# Substitutions in a minibinder against a bacterial globin domain-containing protein

The target was a bacterial globin domain-containing protein.

Target sequence: MAINTDLIKAHGAAIKGLGTQVTAYFYDYMFSHFPEVRKMFPETMTTQQERLFNSLVFISTNIDNPAVLVPYLERLGDGHIKYDTRPEHYDAVGVSLMKTLEHFLGNAWTPEVSSTWSEAYNLAAKVMMEAAARSMDPARYKPLSPDGTPTK

Starting binder sequence: PPPRLRDVLREVRERAEAEYRRMRRLARGEDGDDVDEEEDERGARAFAIEVVFIARLLARLMQQMMGLNQ

This is the structural model for those sequences.
């Protein structure tokens, strides 16, 4: 399960050379195969494609430099998570992201690379969904104690 | 109130490091070969960075999916 940071960095350089074609493919795949999410996005996708593209490039090209990347990721987290997202939304994103990487990486998308990205995605999505569930309606998600007190 | 993204990303990092160490322990088998704790820590940090990266992208995507005007 080792991460191949050299490969990820090479992918970032290739993504930068392709421009927003990469994120356009991602959104086109997602809206084609998961049309129920289309209404959650604006009609014009140019700004969204640029924002996602910039994040992909920055993180991919700095994946082997934690001194730069960790503060960037944590500083950009000053906002609040405000999600009414459902597991199927995370599935749509995950499938579309993996297909996008497969499309643009071609033969570099080996089973090892695929497995590593899928595991990383699933863990990230799981933690995000758990955090969202805790914040939406804690009373709906609290387990019942035998004496009626809430568990932590 | 919803959790701050910073706090969620810290949780993602911590759980990713733990998951990496668990996977390494299982791959080594029952005993025997362990080992280079510095290499395991480097691997855990590298894996955690990838997972945190994905979580940050998800946060951006979910914000976009919720129809927020940007």
């Amino acid at each position: 399960m080792a991460i191949n940071t050299d490969l990820i960095k090479a992918h970032g350089a290739a993504i930068k050379g392709l421009g927003t074609q990469v994120t356009a493919y991602f959104y086109d795949y997602m809206f084609s195969h998961f049309p129920e999410v289309r209404k959650m996005f604006p009609e014009t996708m140019t700004t969204q494609q640029e924002r996602l593209f910039n994040s992909l490039v920055f993180i991919s090209t700095n994946i082997d430099n934690p001194a730069v990347l960790v503060p960037y990721l944590e500083r950009l987290g000053d906002g609040h998570i405000k999600y009414d997202t459902r597991p199927e939304h995370y599935d749509a994103v995950g499938v579309s992201l993996m297909k996008t990487l497969e499309h643009f990486l071609g033969n570099a998308w080996t089973p090892e690379v695929s497995s590593t990205w899928s595991e990383a995605y699933n863990l990230a999505a799981k933690v995000m969904m758990e955090a969202a569930a805790r914040s939406m309606d804690p009373a709906r998600y609290k387990p019942l104690s035998p004496d009626g007190t809430p568990t932590k | 109130p919803p959790p701050r993204l910073r706090d969620v990303l810290r949780e993602v990092r911590e759980r990713a490091e733990a998951e990496y160490r668990r996977m390494r322990r299982l791959a080594r088998g029952e005993d025997g070969d362990d080992v280079d704790e510095e290499e395991d820590e480097r691997g855990a940090r590298a894996f955690a960075i990838e997972v945190v990266f994905i979580a940050r992208l998800l946060a951006r995507l979910m914000q976009q999916m919720m129809g927020l005007n940007q």

All structures and outcomes were computational predictions, judged at the binding interface, rather than measurements.

## 1. p.Ala46Leu + p.Met65Tyr

Adding p.Ala46Leu + p.Met65Tyr to the binder's second helix was predicted to weaken binding. Ala46 had grazed target Ile3, whereas leucine lay against target Thr5. Met65 had contacted target Met40, Phe41 and His89, but tyrosine kept only Met40. A rigid ring may have fitted less well than flexible methionine, although neither substitution was tested alone. The starting design remained the baseline.

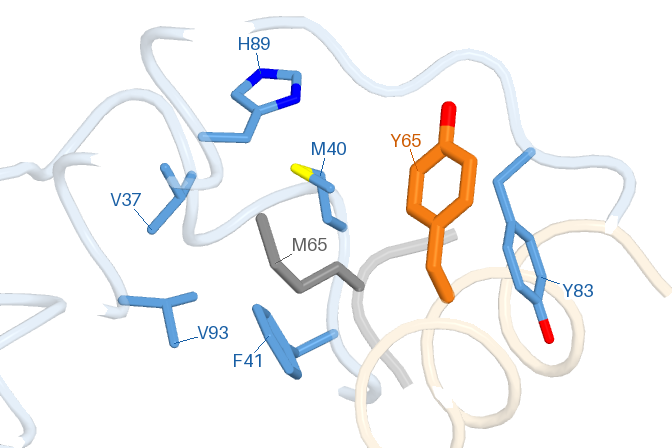
Binder p.Met65Tyr, with the old side chain gray and the new orange, beside target Met40, Phe41 and His89 in blue. Here and below, any dashes link polar atoms that lie close in one sampled model; the description keeps to bonds found in a majority of the models.

## 2. p.Leu61Gly

With p.Leu61Gly, the modelled interaction was severely undermined. In helix 2, Leu61 had nestled among target Phe26, Tyr27, Leu52 and Val93; the variant could not be placed reliably and was dropped. Glycine probably left this hydrophobic pocket empty and may also have destabilized the helix.

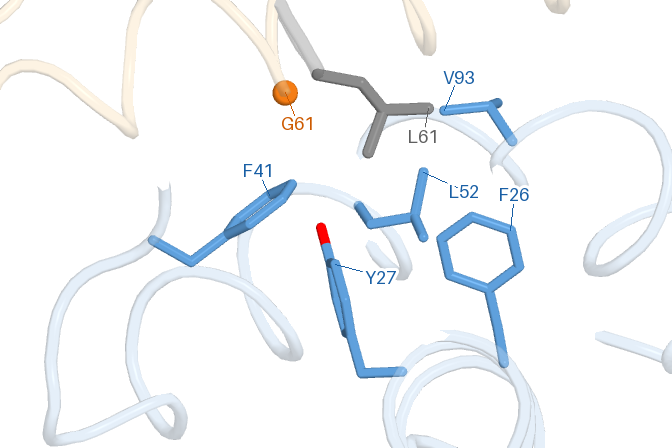
Binder p.Leu61Gly among target Phe26, Tyr27, Leu52 and Val93.

## 3. p.Arg15Met + p.Asp40Glu

The next variant carried p.Arg15Met + p.Asp40Glu. It hurt predicted binding and was set aside. In helix 1, Met15 retained arginine's contact with target Val127 but lost its salt bridge to target Glu130. Binder Arg4 and Arg6 also lost polar contacts with target Asp78. Position 40, in helix 2, made no persistent contact with either side chain. The lost polar interactions may have mattered, but the cause was not isolated.

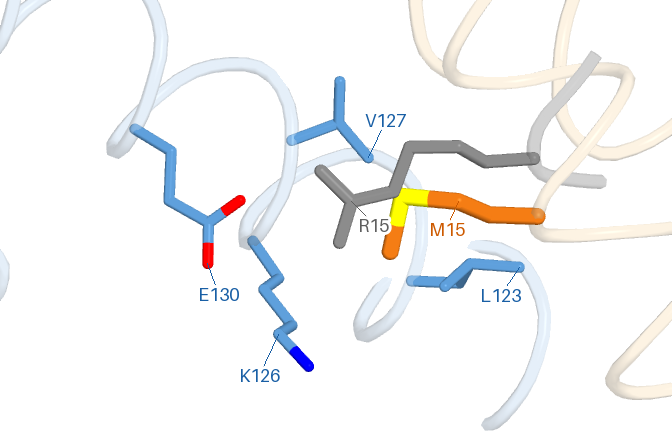
Binder p.Arg15Met near target Lys126, Val127 and Glu130.

## 4. p.Ala55Val + p.Met62Tyr

Introducing p.Ala55Val + p.Met62Tyr into helix 2 was expected to make binding much weaker. Ala55 had rested on target Met128, and Met62 on target Thr85, Tyr90 and Val93. No dependable binding arrangement emerged, so the baseline stood. Either bulkier side chain could have crowded this closely fitted surface.

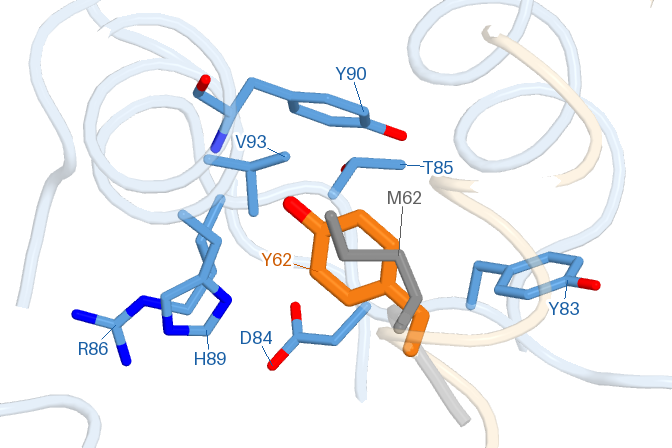
Binder p.Met62Tyr near target Thr85, His89, Tyr90 and Val93.

## 5. p.Phe47Leu

Owing to p.Phe47Leu, the computed interaction was undermined. Phe47, in helix 2, had covered target Ala120, whereas leucine only brushed target Ile3. The aromatic ring apparently offered reach that leucine lacked, and it was retained.

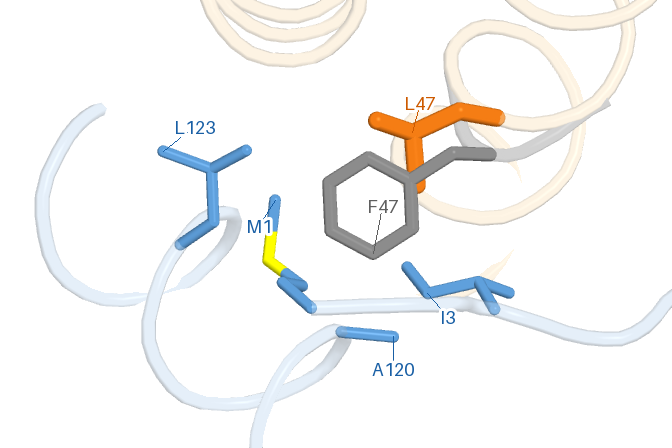
Binder p.Phe47Leu near target Ile3, Ala120 and Leu123.

## 6. p.Glu11Ala

The substitution p.Glu11Ala lay in helix 1. It impaired predicted binding and was not kept. Glu11 had leaned on target Val127 and formed a salt bridge with target Arg134; alanine only skimmed Val127. These losses seemingly outweighed both new contacts elsewhere and any relief of repulsion from target Glu130.

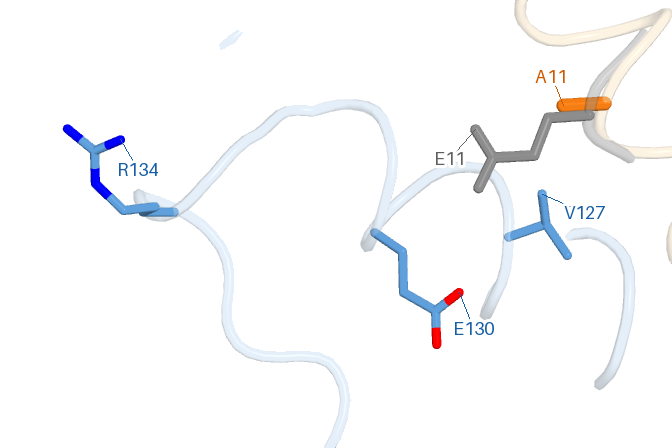
Binder p.Glu11Ala near target Val127, Glu130 and Arg134.

## 7. p.Glu50Leu

Adding p.Glu50Leu to helix 2 was predicted to tighten binding. Glutamate had lain against target Ile3 and Ala120, while leucine met target Trp117 and Ala120. Binder Tyr20 also gained contact with target Ile3. A hydrophobic side chain plausibly suited this nonpolar patch by avoiding the cost of partly burying a charge. This variant became the baseline.

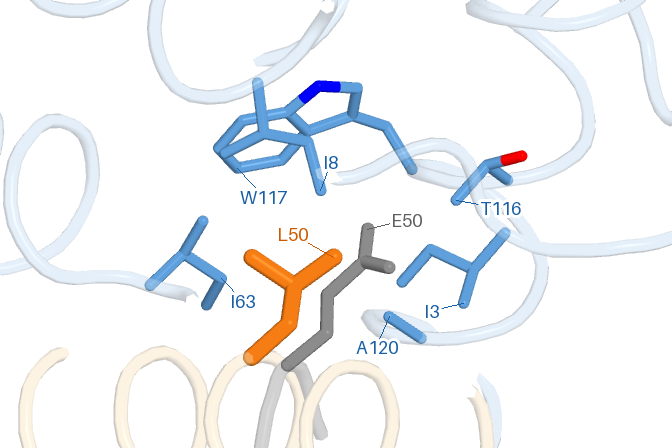
Binder p.Glu50Leu near target Ile3, Trp117 and Ala120.

## 8. p.Met23Asp + p.Gln63Asn

After p.Met23Asp + p.Gln63Asn, the modelled interaction was essentially undisturbed. In helix 1, Met23 had scarcely reached target Glu119, and aspartate placed a like charge near it. In helix 2, Asn63 preserved glutamine's contact with target Lys82. Any repulsion appeared small or offset, and the baseline was unchanged.

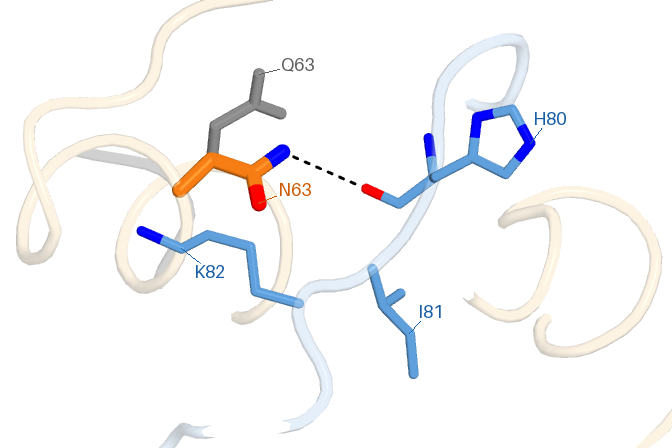
Binder p.Gln63Asn near target His80, Ile81 and Lys82.

## 9. p.Ala55Lys + p.Ala59Arg

This variant combined p.Ala55Lys + p.Ala59Arg in helix 2. It greatly hurt predicted binding and was discarded. Both alanines had been near target Met128, Ala59 only marginally, and the variant's placement was uncertain. Long, charged side chains probably fitted poorly against this nonpolar surface, though their separate effects were unknown.

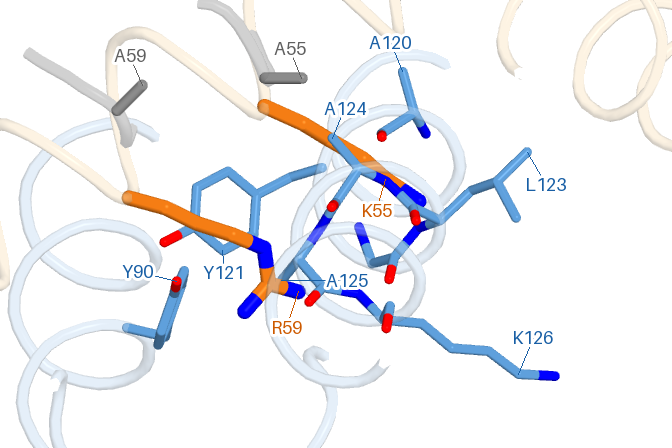
Binder p.Ala55Lys + p.Ala59Arg, overlaid on the baseline pose, near target Tyr90, Tyr121, Ala124 and Ala125.

## 10. p.Val12Lys

Placing p.Val12Lys in helix 1 was expected to weaken binding sharply. Val12 had made hydrophobic contact with target Val127, whereas the lysine variant yielded no trustworthy complex. The site likely required a compact, nonpolar residue, and valine stayed.

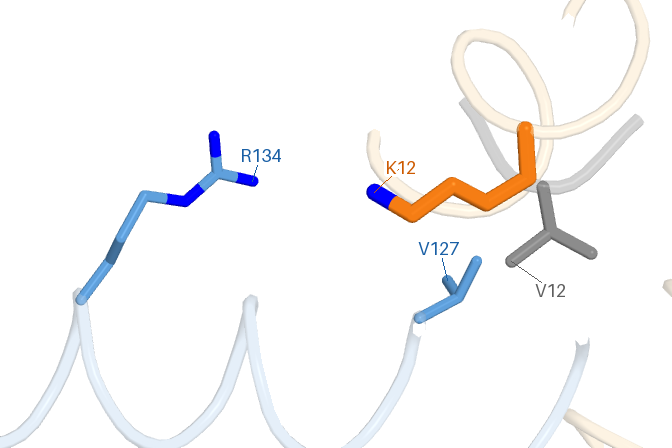
Binder p.Val12Lys near target Val127 and Arg134.

## 11. p.Tyr20Phe + p.Phe53Met

With p.Tyr20Phe + p.Phe53Met, the computed interaction was about as strong as before. In helix 1, Phe20 still touched target Ile3 but lacked the hydroxyl that had hydrogen-bonded to its backbone. In helix 2, Met53 kept target Ile59 and exchanged target Ser55 and Leu56 for Trp117. Conserved hydrophobic character may have sufficed. Neither substitution was carried forward.

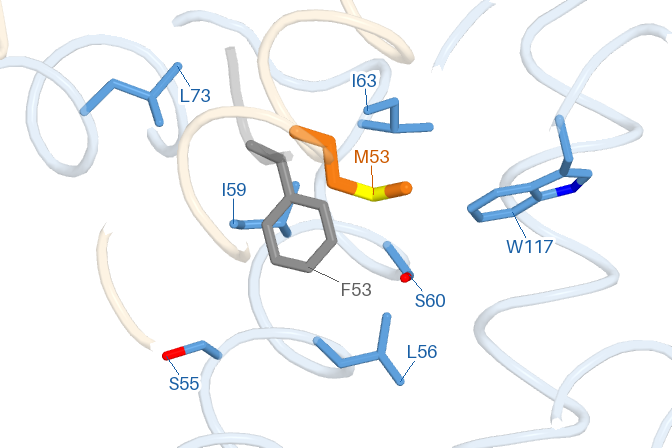
Binder p.Phe53Met near target Ser55, Leu56, Ile59 and Trp117.

## 12. p.Ala46Met

Next came p.Ala46Met in helix 2. It made no appreciable difference to predicted binding. Alanine had contacted target Ile3, while methionine reached target Thr5 and Asp64, apparently an even exchange. The baseline kept alanine.

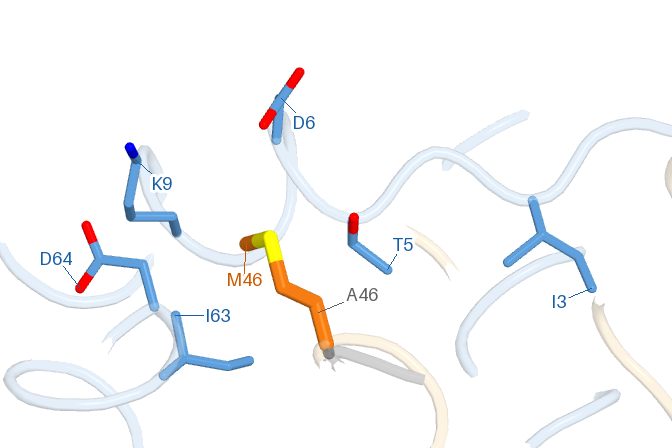
Binder p.Ala46Met near target Ile3, Thr5 and Asp64.

## 13. p.Ile49Lys + p.Asn69His

Adding p.Ile49Lys + p.Asn69His was predicted to make binding tighter. In helix 2, Ile49 had contacted target Ile63, Pro66 and Leu69; lysine retained Ile63 and formed a salt bridge with target Asp64. Binder position 69, in the terminal loop, had no lasting contact before or after. Lysine's combination of a nonpolar stem and a charged tip was the likelier explanation, but it was not tested alone. Both substitutions entered the baseline.

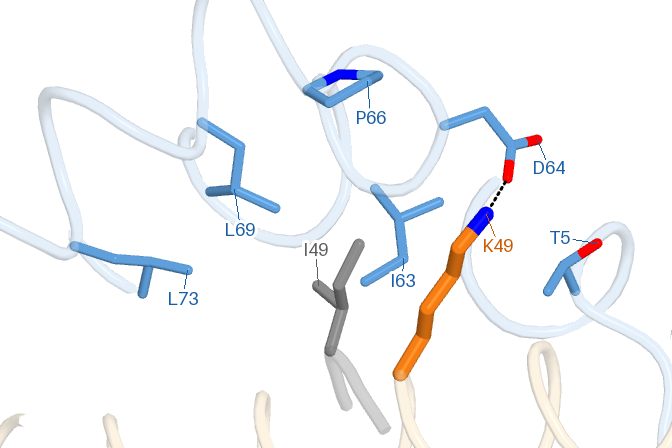
Binder p.Ile49Lys near target Ile63, Asp64, Pro66 and Leu69.

## 14. p.Glu11Asp + p.Ala16Tyr

Due to p.Glu11Asp + p.Ala16Tyr in helix 1, the modelled interaction was heavily undermined. Glu11 had engaged target Val127 and Arg134, and Ala16 had lightly touched target Leu123. The variant had no well-defined bound position and was rejected. Shorter aspartate may have missed the salt bridge, tyrosine may have crowded the interface, or both.

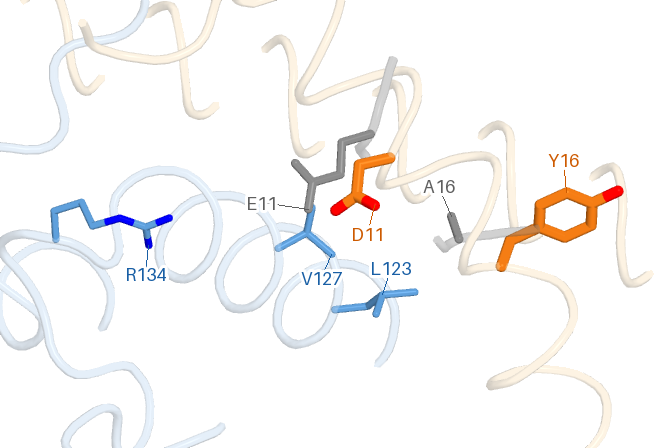
Binder p.Glu11Asp + p.Ala16Tyr near target Leu123, Val127 and Arg134.

## 15. p.Arg56Met

The following variant carried p.Arg56Met in helix 2. It helped predicted binding. Methionine preserved arginine's contacts with target Ile59 and Leu73 and added target Leu69, while binder Lys49 and Phe53 gained target Ile8. An uncharged, flexible chain probably matched the aliphatic patch better. The substitution joined the baseline.

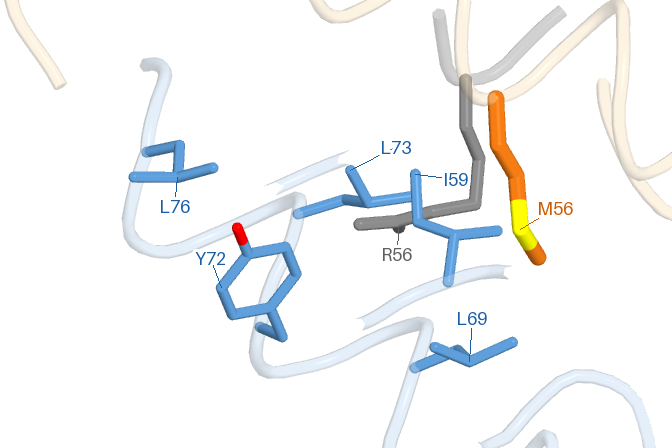
Binder p.Arg56Met near target Ile59, Leu69 and Leu73.

## 16. p.Arg15Ile

Introducing p.Arg15Ile was expected to leave binding about the same. Isoleucine lost the salt bridge to target Glu130, but kept target Val127, gained target Leu123 and removed a like charge near target Lys126. The added packing, absent with methionine in variant 3, may have compensated for the bridge. Arginine remained in the baseline.

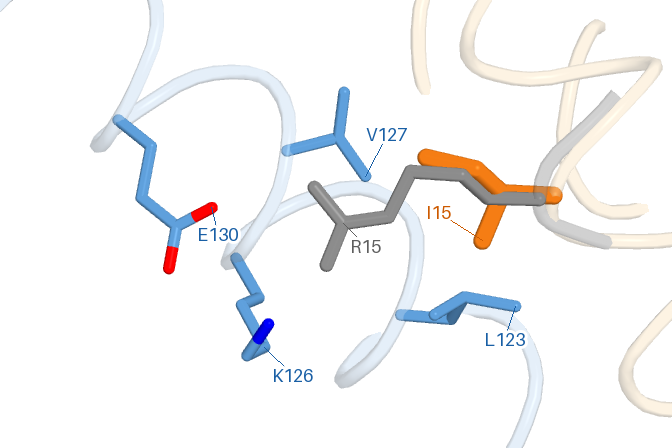
Binder p.Arg15Ile near target Leu123, Lys126, Val127 and Glu130.

## 17. p.Leu61Tyr

With p.Leu61Tyr, the computed interaction was largely undisturbed. Tyrosine kept leucine's contacts, additionally reached target Met30, Phe41 and His89, and hydrogen-bonded to that histidine. The pocket thus accommodated a larger residue, but the contacts did not explain the lack of gain. Leucine was retained.

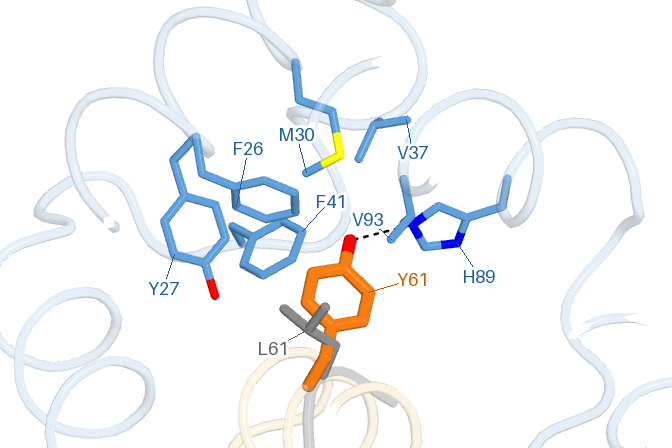
Binder p.Leu61Tyr among target Phe26, Tyr27, Met30, Phe41 and His89.

## Final design and target preferences

The best design, variant 15, carried p.Ile49Lys + p.Glu50Leu + p.Arg56Met + p.Asn69His. It was predicted to bind far better than the starting design, with a confidently modelled interface.

Final binder sequence: PPPRLRDVLREVRERAEAEYRRMRRLARGEDGDDVDEEEDERGARAFAKLVVFIAMLLARLMQQMMGLHQ

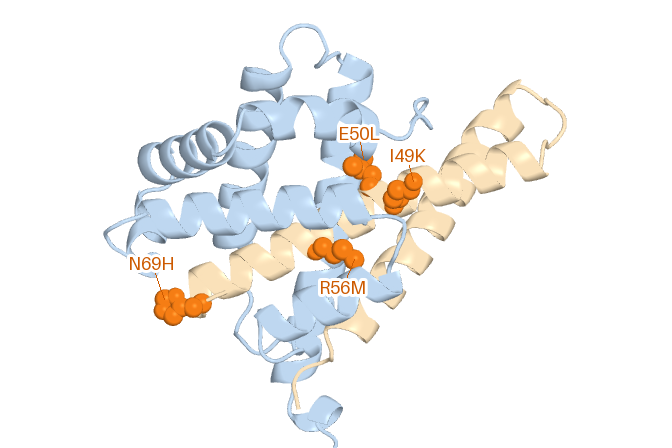
The final complex, with the target pale blue, the binder pale orange and side chains differing from the start as orange spheres.

The predictions favored a largely hydrophobic face on binder helix 2: Leu50 against target Trp117 and Ala120, Met56 against target Ile59, Leu69 and Leu73, and phenylalanine over leucine at position 47. Leucine or tyrosine suited position 61, beside target Phe26 and Tyr27. Binder Ile54 and Leu58 also lay in this face but were never varied. Charge appeared useful where it had a partner, as with binder Glu11 at target Arg134 and probably binder Lys49 at target Asp6 and Asp64. Binder position 15 accepted either arginine's salt bridge or isoleucine's packing.

The predictions disfavored glycine at binder position 61, alanine at 11 and lysine in place of Val12. Less certainly, because the substitutions came in pairs, they favored keeping positions 16, 55 and 59 small and retaining methionine rather than tyrosine at 62 and 65.